# Redesigning a minibinder for a Spirosoma lipocalin family protein

The target was a lipocalin family protein from Spirosoma: MKNLLLSVALLLTLVVGCHSDDSIGPASLLYKRWHVFQTRGVNDSTWAVYDADAYYDTEYRPDGTLIYRRNGILTSVPCCSSSRFERNGVIIQYIDFLSGCPYTKCGANSPATITILSTNLLELQIGNQLTQYTPAQ

The starting minibinder was: DEELKLLAEEFKEYALESVKKEGDKYKVVLDLDKYPYSVNEIDFIQQDAEDFKKNTALKDYDLPVIVKKKSIVIIFKKKEENQ

The two are predicted to dock like this:
Amino acid sequence: MKNLLLSVALLLTLVVGCHSDDSIGPASLLYKRWHVFQTRGVNDSTWAVYDADAYYDTEYRPDGTLIYRRNGILTSVPCCSSSRFERNGVIIQYIDFLSGCPYTKCGANSPATITILSTNLLELQIGNQLTQYTPAQ
Amino acid sequence: DEELKLLAEEFKEYALESVKKEGDKYKVVLDLDKYPYSVNEIDFIQQDAEDFKKNTALKDYDLPVIVKKKSIVIIFKKKEENQ
């Protein structure tokens, strides 16, 4: 009994009391279809609603492929979007960024920072913009 | 109207349907039937409109963007004065 209590106490003291990043769950949680829900600037207090007429989702596949759907139907890669990604910790690099399309202008292809990753919520920051996603239905 | 000309020039490369002044608002309408903008493209359109606004007489206007079934409506709206 005393040896077990000492062993448990030693294990607890060996665990550094640093708070882990509770907002960032296991990497595998990223690998599903994510429906865009809302966006805001990092300095804004209110969220903007995306496209009320259509349901969009982006799928991150474990092989580094991005899949896009509108109303559940596969689409080609949209302009200002990428066909592949690489993840390194909380950083997502987008690869094969499609730009130079008619009727649109793209900004720079910037990496995303995962600021929330849970079973029910993905939040990405790209530059000064935050975008939240929920699991696709 | 100088702002109308600047807006028409700025948005001419988009799928532009119209640029109009309605009262104290300026409205830019993009045609989703001509080009079905995605979420990422709409996000960049908002960024472009905000960047454009900063360099014009509209810099202090609000910039609501409304996505409808067949159009995107970009509105440059003068801020309301609070009492």

All structures and effects on binding here were computed, so they are plausible estimates rather than measurements.

1. The first mutant combined E41R and K69P, and the result was a large predicted loss against the starting design, which remained the template. The binder's Glu41, in helix 2, had rested against target Cys79 and Cys80, and its loop residue Lys69 against target Asp53. The mutant could not be placed reliably on the target. Reversing a charge, or trading a lysine beside an aspartate for rigid proline, might each have been responsible.

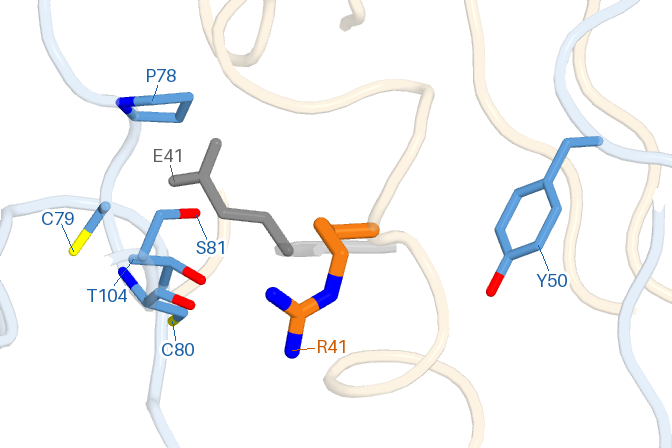
E41R laid onto the earlier design's pose near target Cys79 and Cys80, with the old side chain gray, the new one orange and target residues blue. Throughout, dashed lines are the polar contacts of just the one model drawn; the text counts only contacts that most of the models share.

2. Together, E13R and K70I were expected to reduce affinity sharply. Binder Glu13 had lain against target Lys105, whereas binder Lys70 had no lasting partner. No dependable binding arrangement emerged, perhaps because arginine brought a positive charge up to the target's lysine.

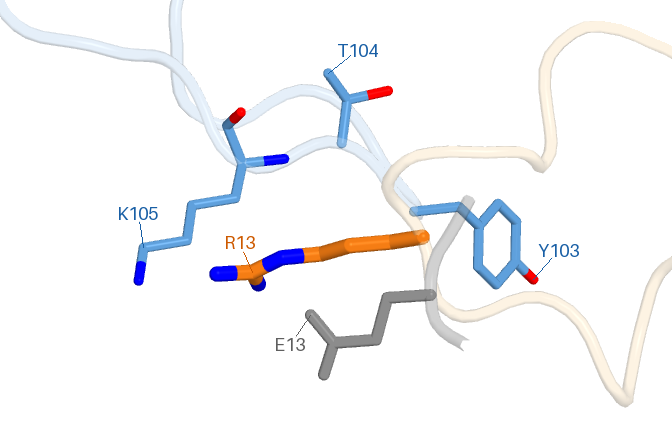
E13R with target Tyr103, Thr104 and Lys105.

3. N40F with K70Y left predicted affinity essentially unchanged, and neither was kept. Binder Asn40 gave up a hydrogen bond to target Ser81, while the new phenylalanine met target Tyr56, Tyr68 and Pro78. Position 70 stayed out of the interface. The added nonpolar contact may have roughly repaid the lost polar one.

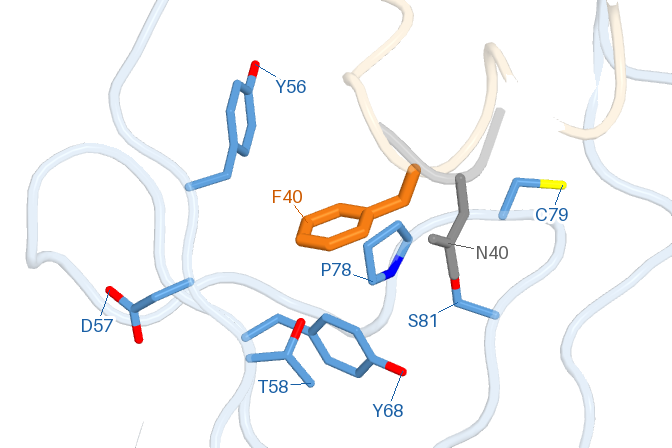
N40F among target Tyr56, Tyr68, Pro78 and Ser81.

4. P64E alone made no appreciable difference to predicted affinity and was set aside. Neither proline nor glutamate at this binder loop position engaged the target consistently, which probably explains the tolerance.

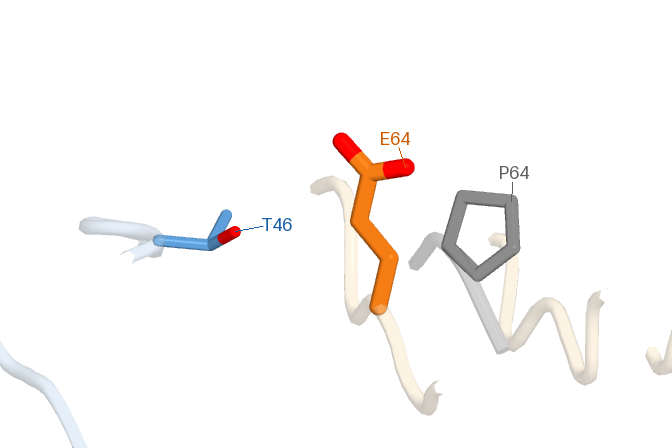
P64E shown with target Thr46.

5. N40P gave a predicted loss. Proline cannot make the hydrogen bond that binder Asn40 offered target Ser81, and the mutant's placement became uncertain. Since the phenylalanine mutant had surrendered that bond at no net cost, proline may have failed to supply replacement contacts in this arrangement, or constrained helix 2 awkwardly.

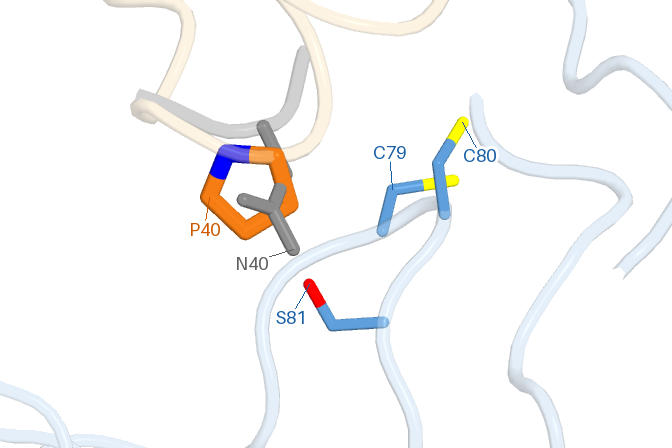
N40P beside target Cys79, Cys80 and Ser81.

6. The combination of E13I, N40P and F44I was expected to reduce affinity. In the template, Glu13 met target Lys105, Asn40 bonded to target Ser81, and Phe44 lay against target Cys80, Cys106 and Gly107. The mutant yielded no trustworthy complex. N40P had already been unfavorable alone, so little could be learned about either isoleucine.

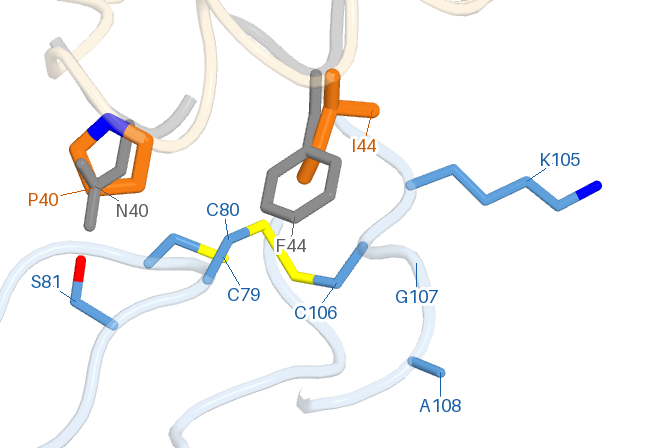
F44I and N40P with target Cys80, Ser81, Cys106 and Gly107.

7. Y37F, F44V and V65I produced a large predicted gain, and this mutant became the template. The binder shifted on the target. Its loop residue Phe37 lost tyrosine's hydrogen bond to the backbone of target Tyr103, but stayed against Tyr103 and Thr104 and gained a backbone hydrogen bond to target Tyr56. The smaller Val44 now met target Thr104. In strand 3, where Val65 had lacked a steady partner, Ile65 touched target Ala48 and bonded backbone to backbone with target Val49, as paired strands do. Binder Glu10 lost its salt bridge to target Lys105, while binder Ser38 and Glu41 gained hydrogen bonds to the target's Cys79 backbone and Thr104, respectively. The new seating probably mattered, but no single substitution could be credited.

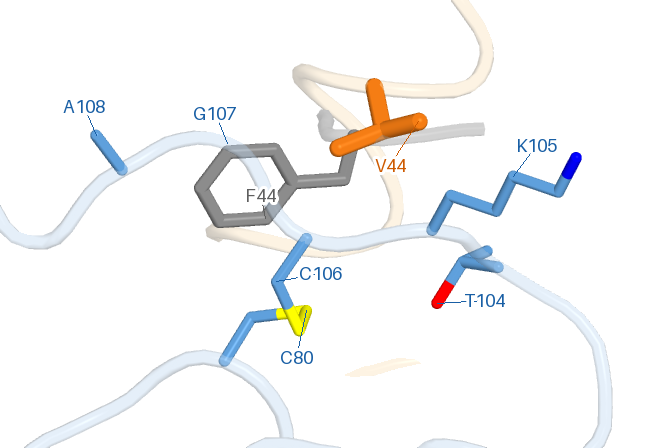
F44V with target Cys80, Thr104, Cys106 and Gly107.

8. F37Y and I66M led to a steep predicted loss. Binder Phe37 had sat against target Tyr103 and Thr104, while binder Ile66 only grazed target Val49 and Asp51. The restored hydroxyl may have suited the shifted interface poorly, or methionine may have disturbed strand 3. Without a reliable complex, the question stayed open.

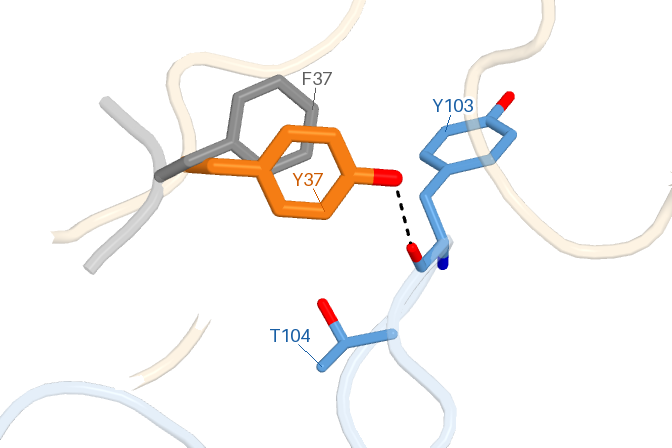
F37Y next to target Tyr103 and Thr104.

9. E41K plus L63Y was expected to reduce affinity greatly. Binder Glu41 had touched target Cys80 and hydrogen-bonded to target Thr104, and the backbone of binder Leu63 had bonded to target Thr46. The mutant's position was unresolved. Lysine cannot accept a hydrogen bond as glutamate does, and the result echoed E41R, although both charge reversals came with a second substitution.

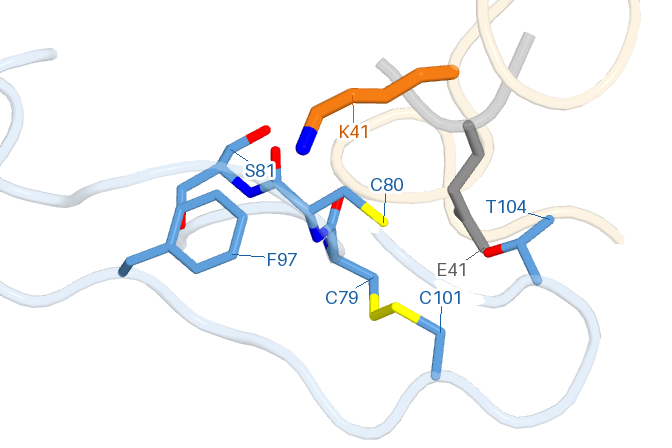
E41K laid onto the earlier design's pose, with target Cys80, Cys101 and Thr104.

10. For E13L, D62N and I65E, the predicted loss was large. Binder Glu13 had only skimmed target Tyr103, and binder Asp62 had leaned on target Thr46. I65E was a plausible culprit, since it put a charge where isoleucine had covered target Ala48 beside the backbone pairing with Val49. The modelled complex was too uncertain to confirm this.

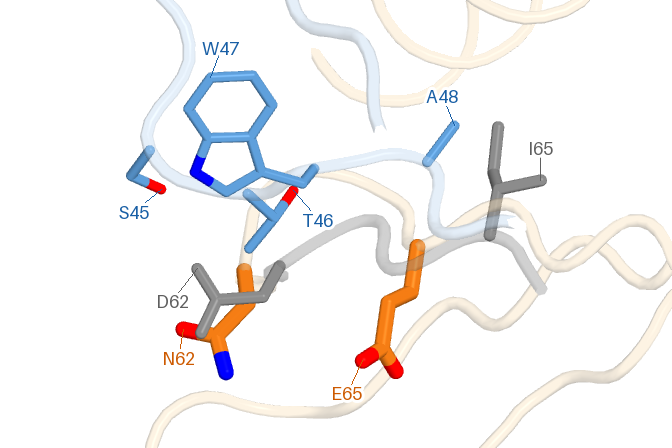
I65E and D62N laid onto the earlier design's pose, with target Thr46, Trp47 and Ala48.

11. The mutant carrying L32V, E41Y and Q46K showed a heavy predicted loss. Binder Leu32 had been peripheral, but Glu41 had hydrogen-bonded to target Thr104, and Gln46 to target Gln129 and the backbone of Thr39. No convincing placement was found. A bulky ring and a positive charge may have disrupted these polar anchors along helix 2.

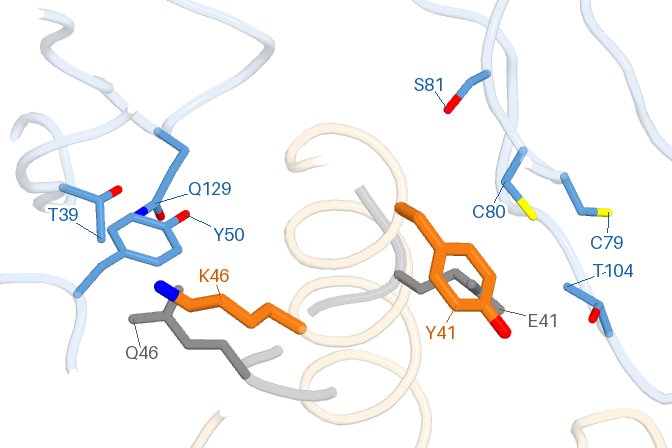
E41Y and Q46K with target Thr39, Cys80, Thr104 and Gln129.

12. F37S and P64E were expected to reduce affinity severely. Serine removed the binder ring that had lain against target Tyr103 and Thr104, and the binding geometry became doubtful. Binder Pro64 had only brushed target Thr46 and Trp47. Suspicion fell mainly on F37S, since P64E had been neutral alone, though that was before the binder shifted.

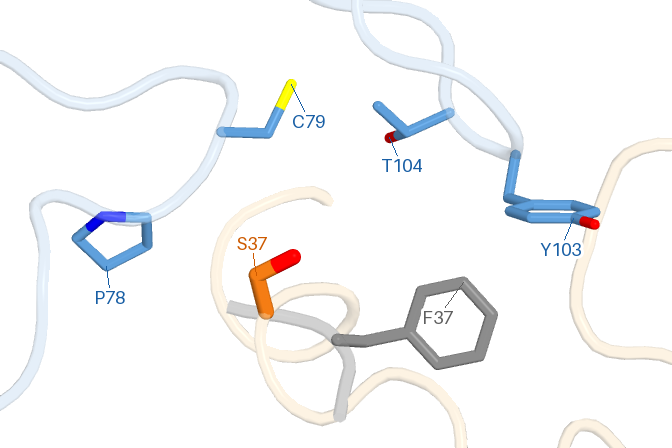
F37S with target Pro78, Cys79, Tyr103 and Thr104.

13. D43Q was expected to enhance affinity and was carried into the template. In helix 2, Asp43 had hydrogen-bonded to target Thr39 and touched target Gln129. Gln43 instead lay along Thr39 and bonded to target Thr131, while binder Gln46 lost its bond to Gln129. This lone substitution earned the credit, perhaps because a longer, neutral amide fitted these uncharged strand residues better than a short carboxylate.

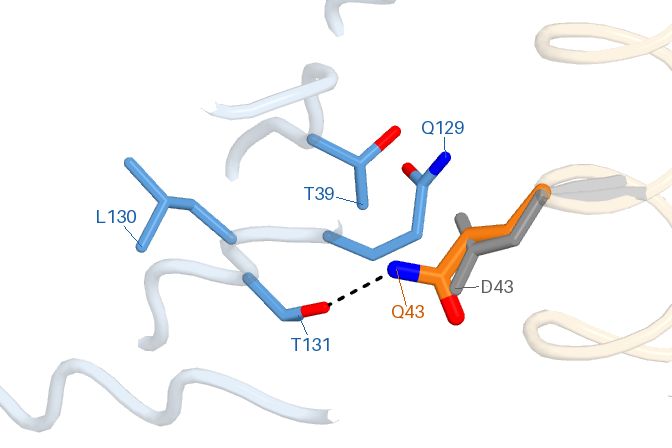
D43Q with target Thr39, Gln129 and Thr131.

14. Pairing I42K with I65L brought a large predicted loss. Binder Ile42 had rested on target Tyr50. Lysine kept that contact and added a salt bridge to target Asp53, plus hydrogen bonds to target Tyr56 and the Tyr50 backbone. However, the binder moved: Leu65 met Tyr50 in place of isoleucine's contacts with target Ala48 and Val49, and binder Phe37 lost its backbone bond to Tyr56. The new polar contacts apparently could not make up for the disturbed fit.

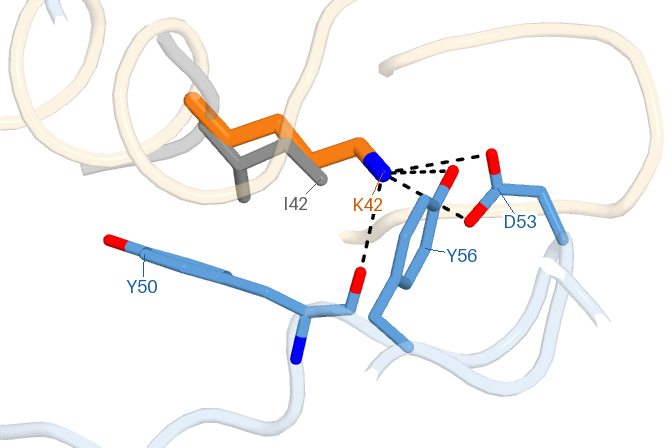
I42K among target Tyr50, Asp53 and Tyr56.

15. D33E and N40P yielded a predicted gain, and both joined the template. Binder position 33 had no consistent partner before or after. Pro40 stayed against target Cys80 but dropped asparagine's hydrogen bonds to the Cys80 backbone and Ser81. Along helix 2, Glu41, Ile42 and Gln46 picked up contacts with target Cys101, Tyr56 and Ala48, respectively. Proline often suits the first turn of a helix, and its rigidity may have helped in the shifted arrangement despite hurting in the original one. A contribution from D33E could not be excluded.

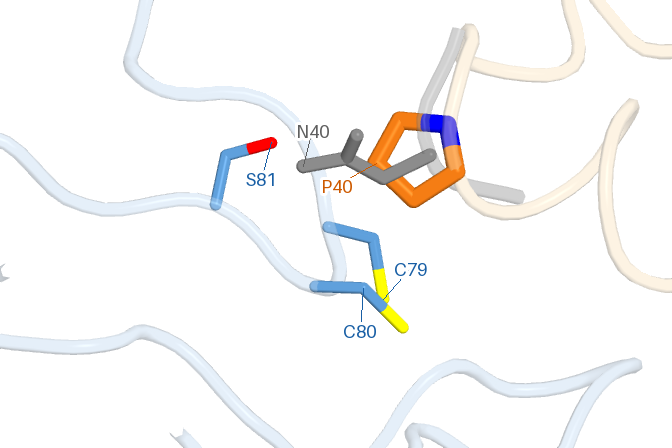
N40P alongside target Cys79, Cys80 and Ser81.

16. With V39I and Q46F came a major predicted loss. Binder Val39 had touched target Tyr50 and Tyr56, whereas isoleucine exchanged Tyr50 for target Val36. Binder Phe46 lay against target Arg40 and Ala48 but could not reproduce glutamine's hydrogen bonds to target Thr39. The salt bridge from binder Lys54 to target Asp44 also disappeared. Extra hydrophobic bulk seemed a poor trade for these specific interactions.

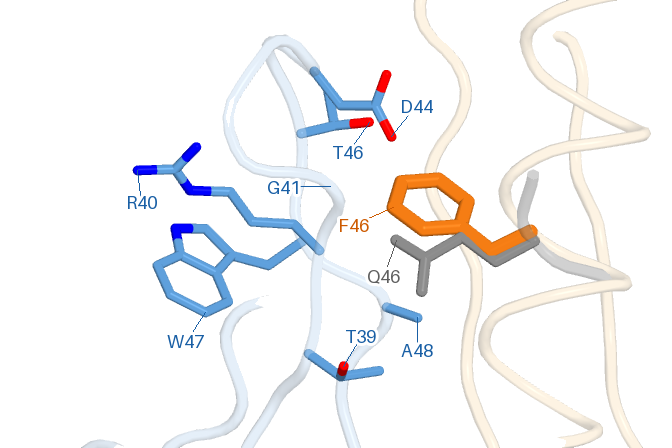
Q46F with target Thr39, Arg40, Asp44 and Ala48.

17. Y14F was predicted to be about neutral, so the template stood. With or without its hydroxyl, this binder loop residue made only glancing contact with target Tyr103 and Thr104, suggesting that the hydroxyl contributed little.

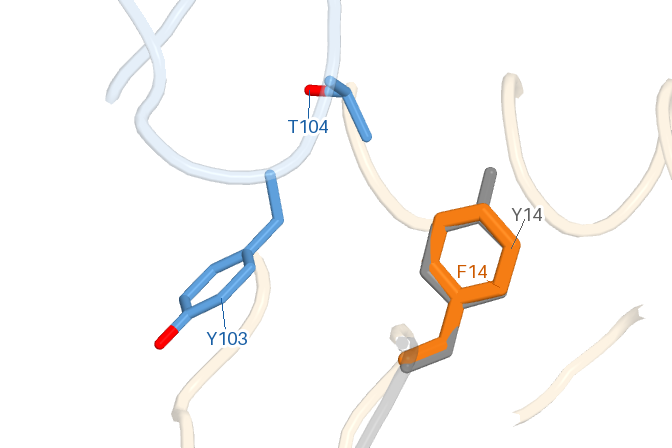
Y14F near target Tyr103 and Thr104.

18. L32I together with Q47E was expected to reduce affinity substantially. Both binder positions remained marginal, with 32 near target Tyr56 and Arg70 and 47 near target Gln129, so their own contacts hardly explained the result. Gln47 had also been near target Asp44, which glutamate might repel. Consistent with that idea, binder Lys54 lost its salt bridge to Asp44.

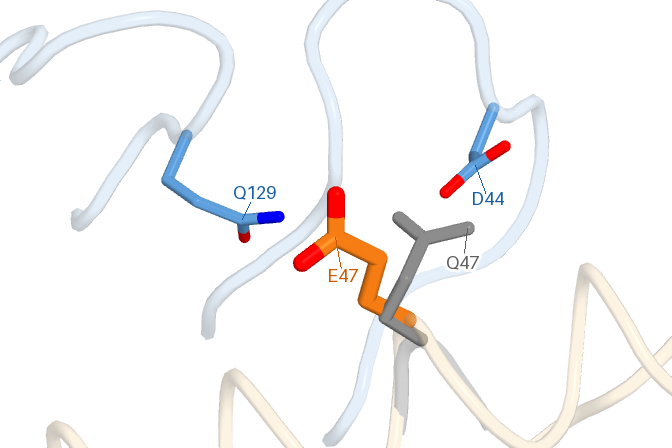
Q47E with target Asp44 and Gln129.

The best design overall was mutant 15, a large predicted gain over the start, carrying D33E, Y37F, N40P, D43Q, F44V and V65I: DEELKLLAEEFKEYALESVKKEGDKYKVVLDLEKYPFSVPEIQVIQQDAEDFKKNTALKDYDLPIIVKKKSIVIIFKKKEENQ

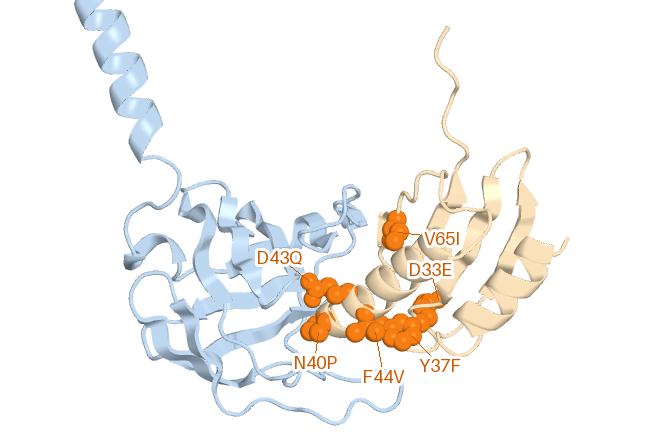
The whole final complex, with the target pale blue, the binder pale orange and side chains that differ from the start as orange spheres.

For this target, the predictions favored a binder that engaged through helix 2 and strand 3. Near the start of the helix, they favored compact hydrophobic residues, Val39 and Ile42, against target Tyr50 and Tyr56, with Glu41 hydrogen-bonding to target Thr104. Farther along, neutral amides at binder positions 43 and 46 suited target Thr131 and Thr39, and Lys54 supplied a positive partner for target Asp44. In strand 3, the branched, nonpolar Ile65 and Val67 covered target Ala48 and Tyr50 while the backbone paired with target Val49 and Asp51. Binder Phe37 and the small Val44 belonged to the favored combination, and Pro40 was accepted only after the binder had shifted, alongside Glu33.

The predictions disfavored mutants with a positive charge at binder position 41, 42 or 46, a negative charge at 47 or 65, an aromatic ring at 41 or 46, or serine or a restored tyrosine at 37. Those substitutions all came with others, so each warning is tentative. More broadly, the predictions favored preserving the strand pairing and the fit of helix 2 over adding contacts that displaced them.